The binder covers a surface of a CueP family metal-binding protein from Actinomycetes where several strands meet their flanking loops. The strands present a methionine among charged and polar side chains, and the loops add a proline, a pair of aromatic rings and exposed backbone groups. All structures and changes in binding described here are predicted by computation rather than measured.

Target sequence: MLASRGLSGKSPQEVVEALDQDPTARPLPLMASVRYDEVTLDDGTTQATLPLDGDEFYISVAPYESRTHDCYFHSLGTCQGELTNTDVHVTVVSEDGETLVDEDATTYANGFVGFWVPKDVSGTVTVTKDGKTGEVAFSSDKEGATCITTLQLV

Starting binder, a helical protein of 90 residues: GLYSPELDEIVEELAEELKKNKDPFRALRRILDEYREEYSDDEIEAILERARETFTDEYFDRLGVSERKRRKMKNALEEIKQILQILRNQ

A model of the two together, with the target as the first chain:
Amino acid sequence: MLASRGLSGKSPQEVVEALDQDPTARPLPLMASVRYDEVTLDDGTTQATLPLDGDEFYISVAPYESRTHDCYFHSLGTCQGELTNTDVHVTVVSEDGETLVDEDATTYANGFVGFWVPKDVSGTVTVTKDGKTGEVAFSSDKEGATCITTLQLV
Amino acid sequence: GLYSPELDEIVEELAEELKKNKDPFRALRRILDEYREEYSDDEIEAILERARETFTDEYFDRLGVSERKRRKMKNALEEIKQILQILRNQ
Repeated sequence: MLASRGLSGKSPQEVVEALDQDPTARPLPLMASVRYDEVTLDDGTTQATLPLDGDEFYISVAPYESRTHDCYFHSLGTCQGELTNTDVHVTVVSEDGETLVDEDATTYANGFVGFWVPKDVSGTVTVTKDGKTGEVAFSSDKEGATCITTLQLV
Repeated sequence: GLYSPELDEIVEELAEELKKNKDPFRALRRILDEYREEYSDDEIEAILERARETFTDEYFDRLGVSERKRRKMKNALEEIKQILQILRNQ
């Protein structure tokens, strides 16, 4: 499963990043769903679970202007956003006012951009592109969504 | 093939099973294996598509399903559809 994709020996976090950033057109021939404490992998024949035991939670956001889709757990192999390979600025701030992410980024070929934040916090994700901005709440709790597709740039 | 009242009955049973399980995806993954012993892959696609059409906010309101749970149930359908496509392409 992982070896055939050149991912053997990578940490679970590195697998998440490599698959999300993989420029191959979706859908991939691998279901890979990111959750609070695991990545669920399924290639139809074999099911596997990679633990995400650390104190970090993955969120991946696909900012949009015109159209979006609904998702909850980010699917590394199928989720597709509108704005591919697009320069944005991303800010993630906790409810307590701590800046968790504040950086220029380029959305991946799948239209997403992903970040690791502490587990069990709540806050706000803000994305700016060419003077347009969008903002949505997030929560990195045990049942939290790892996929954000509701951030509209206006 | 399955005709409409049979699909609706199957989807109602599916919805109740997903509602009662903490992890709708794991439940639906087991159900997919069971369905593949009983139904063709075309029939399973029809079941999943009917479920997607049935899982509206109005439907979930009638079932008493929380907003987070309904989003997880819809997400599980999409993940299982991906797995079925992978299986069909093998």

Binder helix 5 runs from target Y72 and F73, across M31, to the loops containing P29 and G44. Binder helix 2 meets the strands through its F25, R26 and R29. Each round mutates the reference, meaning the best binder so far, and is compared with it.

Round 1 tests I83W, and the modelled interaction gets weaker. Binder I83 rests against target M31 and D42. Tryptophan keeps both and reaches target G44, but binder F25 and R29 lose their packing against target T40 and Q47, respectively. The bulky ring may disturb the seating of helix 2.

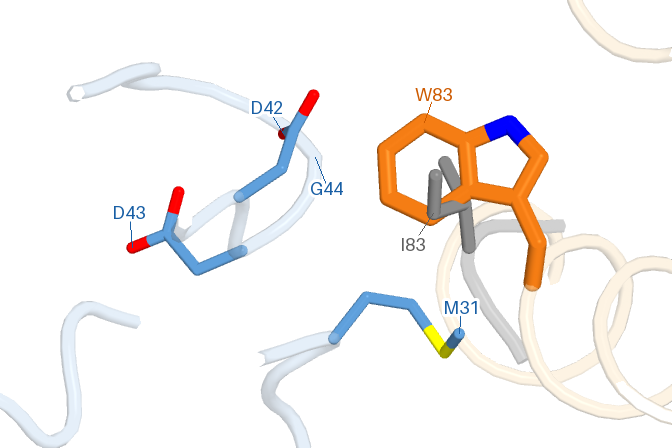
I83W is shown with target M31, D42, D43 and G44, with the old side chain gray, the new one orange and target residues blue. The close-ups each come from a single predicted structure, whose polar contacts are dashed; some don't hold up in repeat predictions, and the text doesn't count them.

Round 2 combines P5S and E79D, and predicted affinity rises, making this the reference. Position 5, in helix 1, has no lasting target contact with either side chain. At position 79, the shorter aspartate stays against target M31 but gives up a hydrogen bond to S33 and a salt bridge to R35. Binder Q82 gains a hydrogen bond to the backbone of target L28. Helix 5 may settle better with the shorter acid, although the two mutations are not separated here.

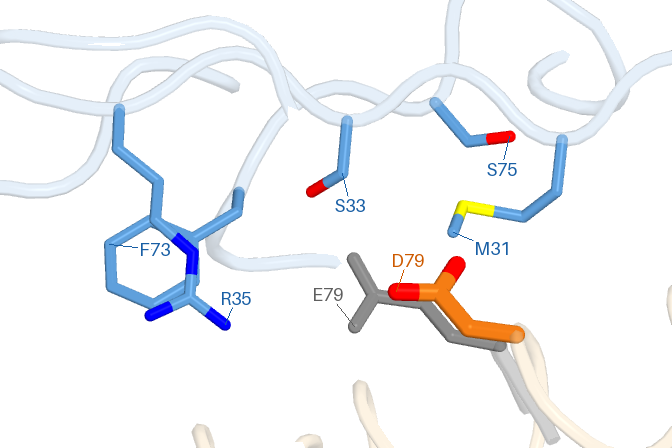
E79D is shown with target M31, S33 and R35.

Round 3 pairs D79V with Q82V and is computed to be strongly unfavorable. In the reference, both residues touch target M31, and Q82 also hydrogen-bonds to the backbone of target L28 and L30. Valine cannot form those bonds, and its β-branched side chain suits helices poorly. The variant has no reliable modelled placement, and either mutation could be responsible.

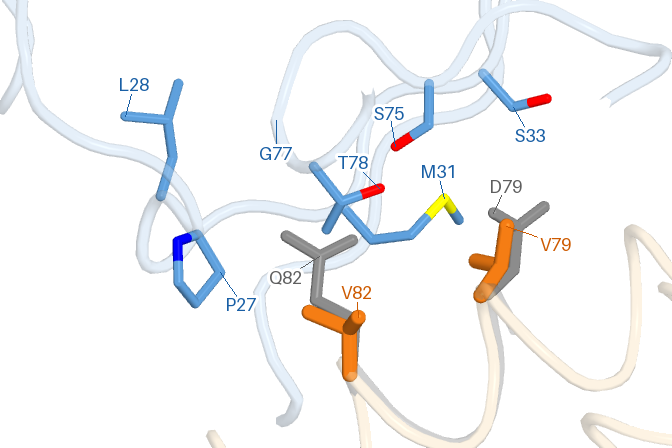
D79V and Q82V are overlaid on the reference pose near target L28, M31 and T78.

Round 4 introduces K74A, and predicted affinity falls sharply. Binder K74 forms a salt bridge with target D70 in the reference, whereas the alanine variant cannot be placed with confidence. Losing a positive charge beside this acidic residue may matter, but the bridge comes and goes in other designs and is probably not the whole explanation.

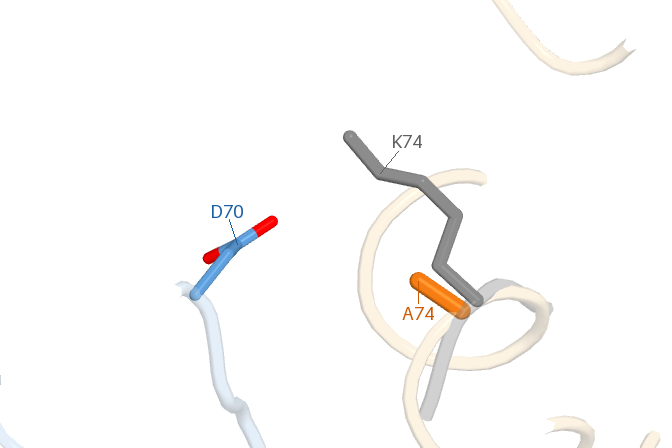
K74A is overlaid on the reference pose beside target D70.

In round 5, the N75D variant is predicted to bind more tightly and becomes the reference. Like asparagine, aspartate lies against target Y72 and hydrogen-bonds to the backbone of Y72 and F73. A charged carboxylate is plausibly the stronger acceptor for backbone NH groups. Nearby, binder R68 exchanges a salt bridge with target D141 for contact with E143.

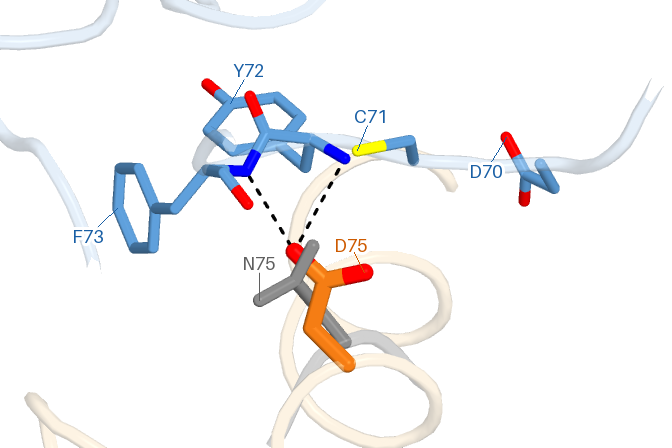
N75D is shown with target D70, C71, Y72 and F73.

Round 6 tests Q82I, which is inferior by the score. Isoleucine retains contact with target M31 and T78 but cannot hydrogen-bond to the L28 and L30 backbone. Binder F25 also comes away from target M31 and T40. The cost could lie in the missing bonds or in the branched shape.

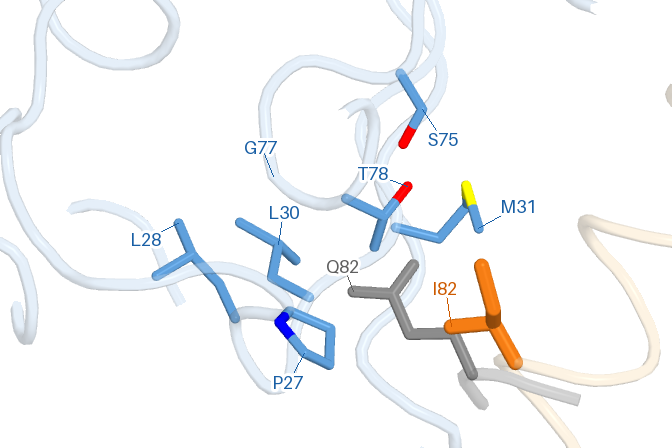
Q82I is shown with target L28, L30, M31 and T78.

Round 7 combines D23Y and R68L, and the modelled interaction gets much weaker. Binder D23, in a loop, pairs with target R35 in the reference, while binder R68 lies against target E143. Each mutation removes a charge that complements its neighbor on the target. No dependable binding geometry emerges, and their separate effects are unknown.

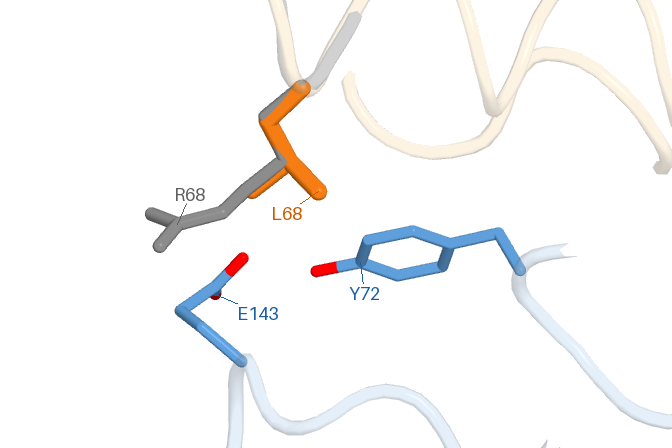
R68L is overlaid on the reference pose near target Y72 and E143.

With R71Y in round 8, predicted affinity falls. Binder R71 forms a salt bridge with target D70, hydrogen-bonds to the C71 backbone and leans on Y72. Tyrosine keeps only the Y72 contact. New salt bridges from binder K74 and R68 to target D70 and D141 apparently do not make up for the lost polar contacts.

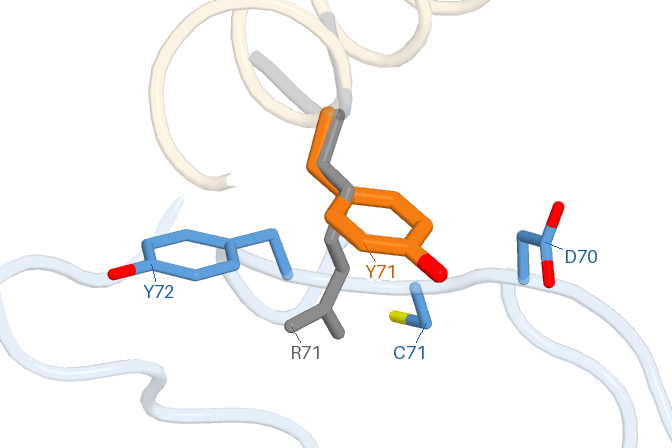
R71Y is shown with target D70, C71 and Y72.

Round 9 introduces I86T, which is computed to be highly unfavorable. Binder I86 sits against target P29 and L30. Threonine is also β-branched but is smaller and polar, suggesting that this loop needs nonpolar cover. The variant's placement is too uncertain to assign new contacts.

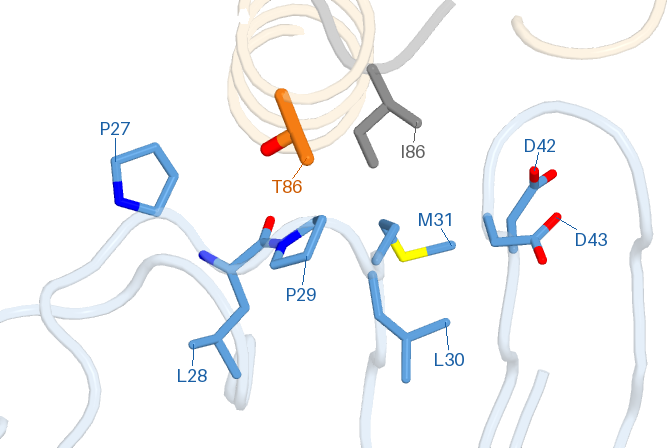
I86T is overlaid on the reference pose near target P29, L30 and M31.

Round 10 pairs D33A with L87F, and the variant is far inferior by the score. In the reference, binder D33 in helix 2 only grazes target Q47, while binder L87 fits against target G44. A phenyl ring may crowd that loop, but the variant's pose is unreliable and an effect of D33A cannot be excluded.

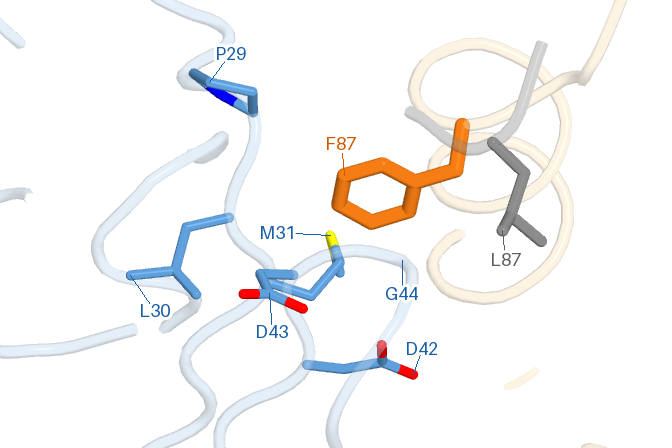
L87F is shown with target D42, D43 and G44.

In round 11, the I86K variant is predicted to bind much more weakly. The isoleucine covering target P29 and L30 gives way to a flexible, charged side chain, and no convincing complex results. Lysine's aliphatic stem seems no substitute for a fully nonpolar residue.

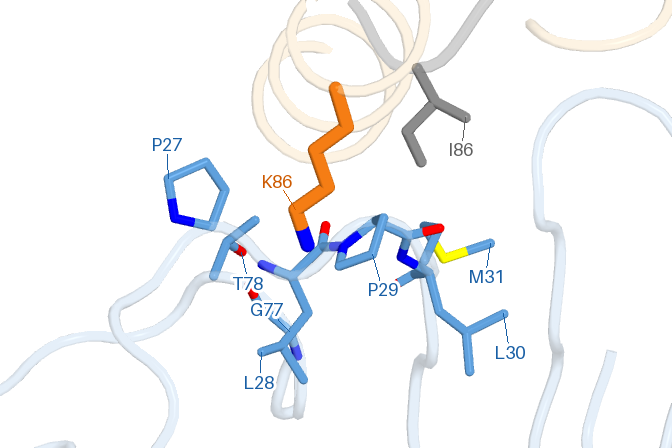
I86K is overlaid on the reference pose near target L28, P29 and L30.

Round 12 tests I86S, and predicted affinity falls steeply, again leaving the binding geometry unresolved. Serine offers little surface to target P29 and L30. Three polar replacements of different sizes now point to a need for hydrophobic packing at binder position 86.

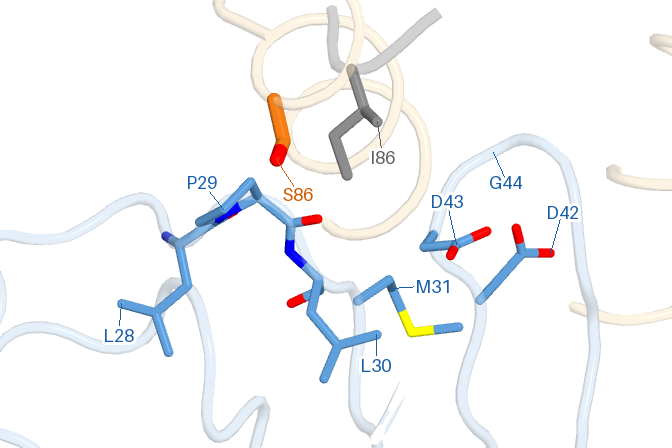
I86S is overlaid on the reference pose near target P29, L30 and D43.

Round 13 introduces K72I, and the modelled interaction gets stronger, so the mutation joins the reference. Binder K72 lies across target Y72 and F73 and forms a salt bridge with E143. Isoleucine gives up the bridge but keeps both aromatic contacts, which probably suit a nonpolar side chain better. Binder R68 gains a hydrogen bond to the target E143 backbone, and binder R71 adds packing against target D70.

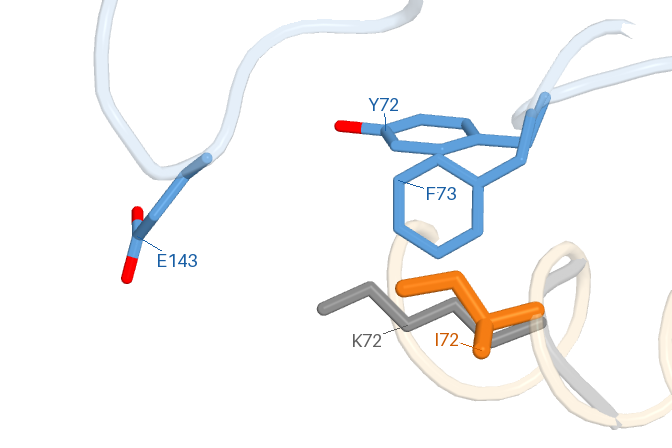
K72I is shown with target Y72, F73 and E143.

With I10L in round 14, predicted affinity is essentially unchanged, and the reference is retained. Neither side chain at this helix 1 position makes persistent contact with the target.

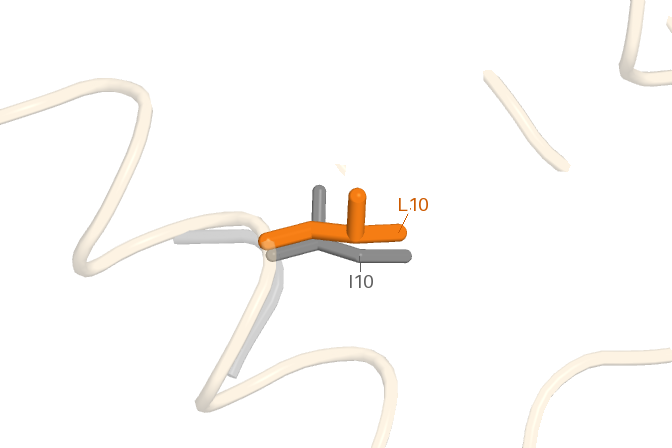
I10L is shown, with no target residue near enough to draw.

Round 15 tests I83K, which is computed to be unfavorable. Lysine preserves the contacts with target M31 and D42 and even adds a salt bridge to D42. However, binder F25 shifts from target M31 and T40 to F73, and binder R29 loses its packing against target D42. As with tryptophan, a longer side chain here appears to unsettle helix 2.

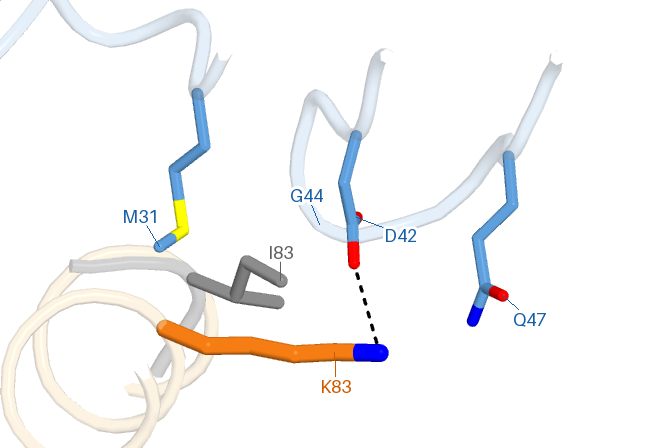
I83K is shown with target M31, D42, G44 and Q47.

In round 16, Q82L is about equal by the score and is not carried forward. Leucine touches target M31 and T78 and lacks glutamine's backbone hydrogen bonds, just as isoleucine does, yet binder F25 keeps its contacts. Those bonds thus seem dispensable, and β-branching may better explain the Q82I result, although the reference differs between the two rounds.

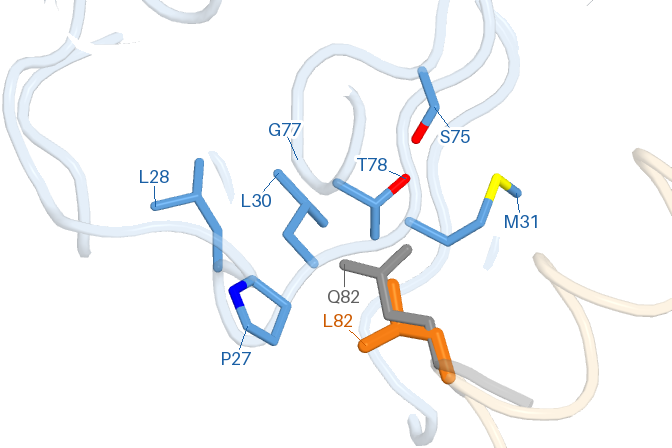
Q82L is shown with target L28, L30, M31 and T78.

Round 17 introduces D75S, and the modelled interaction gets weaker. Serine only brushes target Y72 and F73, losing aspartate's hydrogen bonds to their backbone, and binder R68 loses its bond to the target E143 backbone. Serine is probably too short to span a gap that both asparagine and aspartate bridge.

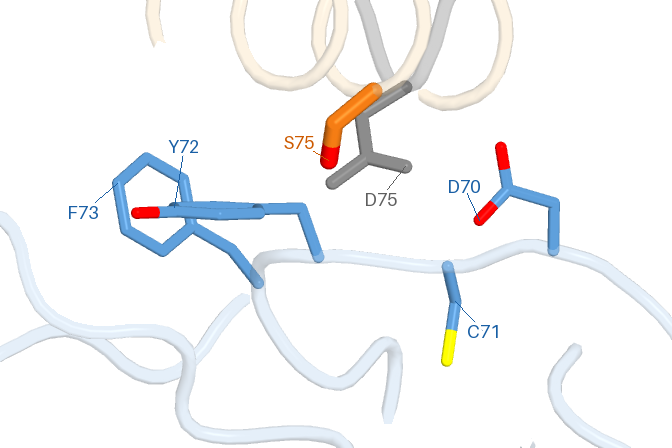
D75S is shown with target D70, C71, Y72 and F73.

Round 18 combines E38R and D79E, and the variant is predicted to bind more weakly. Binder position 38, in helix 2, has no stable target contact before or after. Glutamate at 79 still touches target M31 without recovering its original bonds to S33 and R35, while binder F25 leaves target M31 and T40. This agrees with round 2 in suggesting a preference for aspartate, though neither round isolates it.

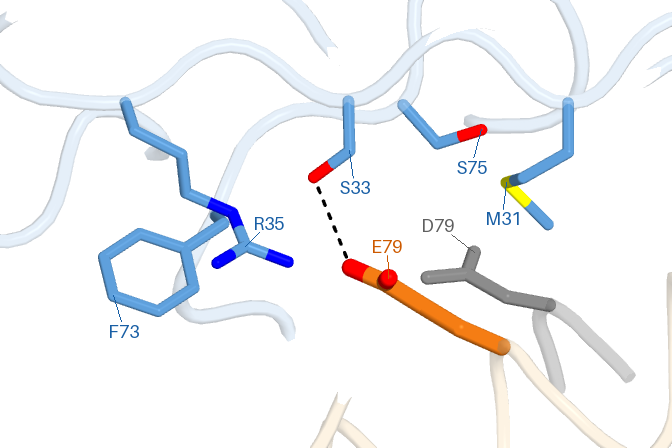
D79E is shown with target M31, S33 and R35.

The best design overall is the reference from round 13. It carries P5S, K72I, N75D and E79D, has a confidently modelled interface, and is predicted to bind far more tightly than the starting binder.

Final sequence: GLYSSELDEIVEELAEELKKNKDPFRALRRILDEYREEYSDDEIEAILERARETFTDEYFDRLGVSERKRRIMKDALEDIKQILQILRNQ

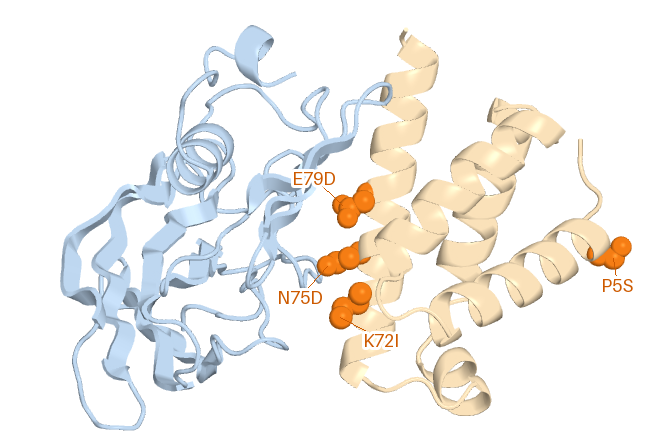
The final complex is shown with the target pale blue, the binder pale orange and side chains that differ from the start as orange spheres.

The predictions favor a binder whose helix 5 combines fitted hydrophobic residues with well-placed charges. Binder I72 covers target Y72 and F73, I83 meets target M31 and D42, and I86 covers target P29 and L30. Among the charged binder residues, D75 engages the backbone of the target's aromatic loop and R71 pairs with target D70, while K74 is also worth keeping. Position 82 accepts glutamine or leucine, and position 79 probably prefers aspartate. Binder D23, R68 and L87 are sensible to retain, although they are tested only in paired mutations. The predictions disfavor polar residues at 86, long or bulky ones at 83, β-branched ones at 82 and serine at 75. They also caution against pulling binder F25 away from target M31 and T40, even in exchange for a new salt bridge.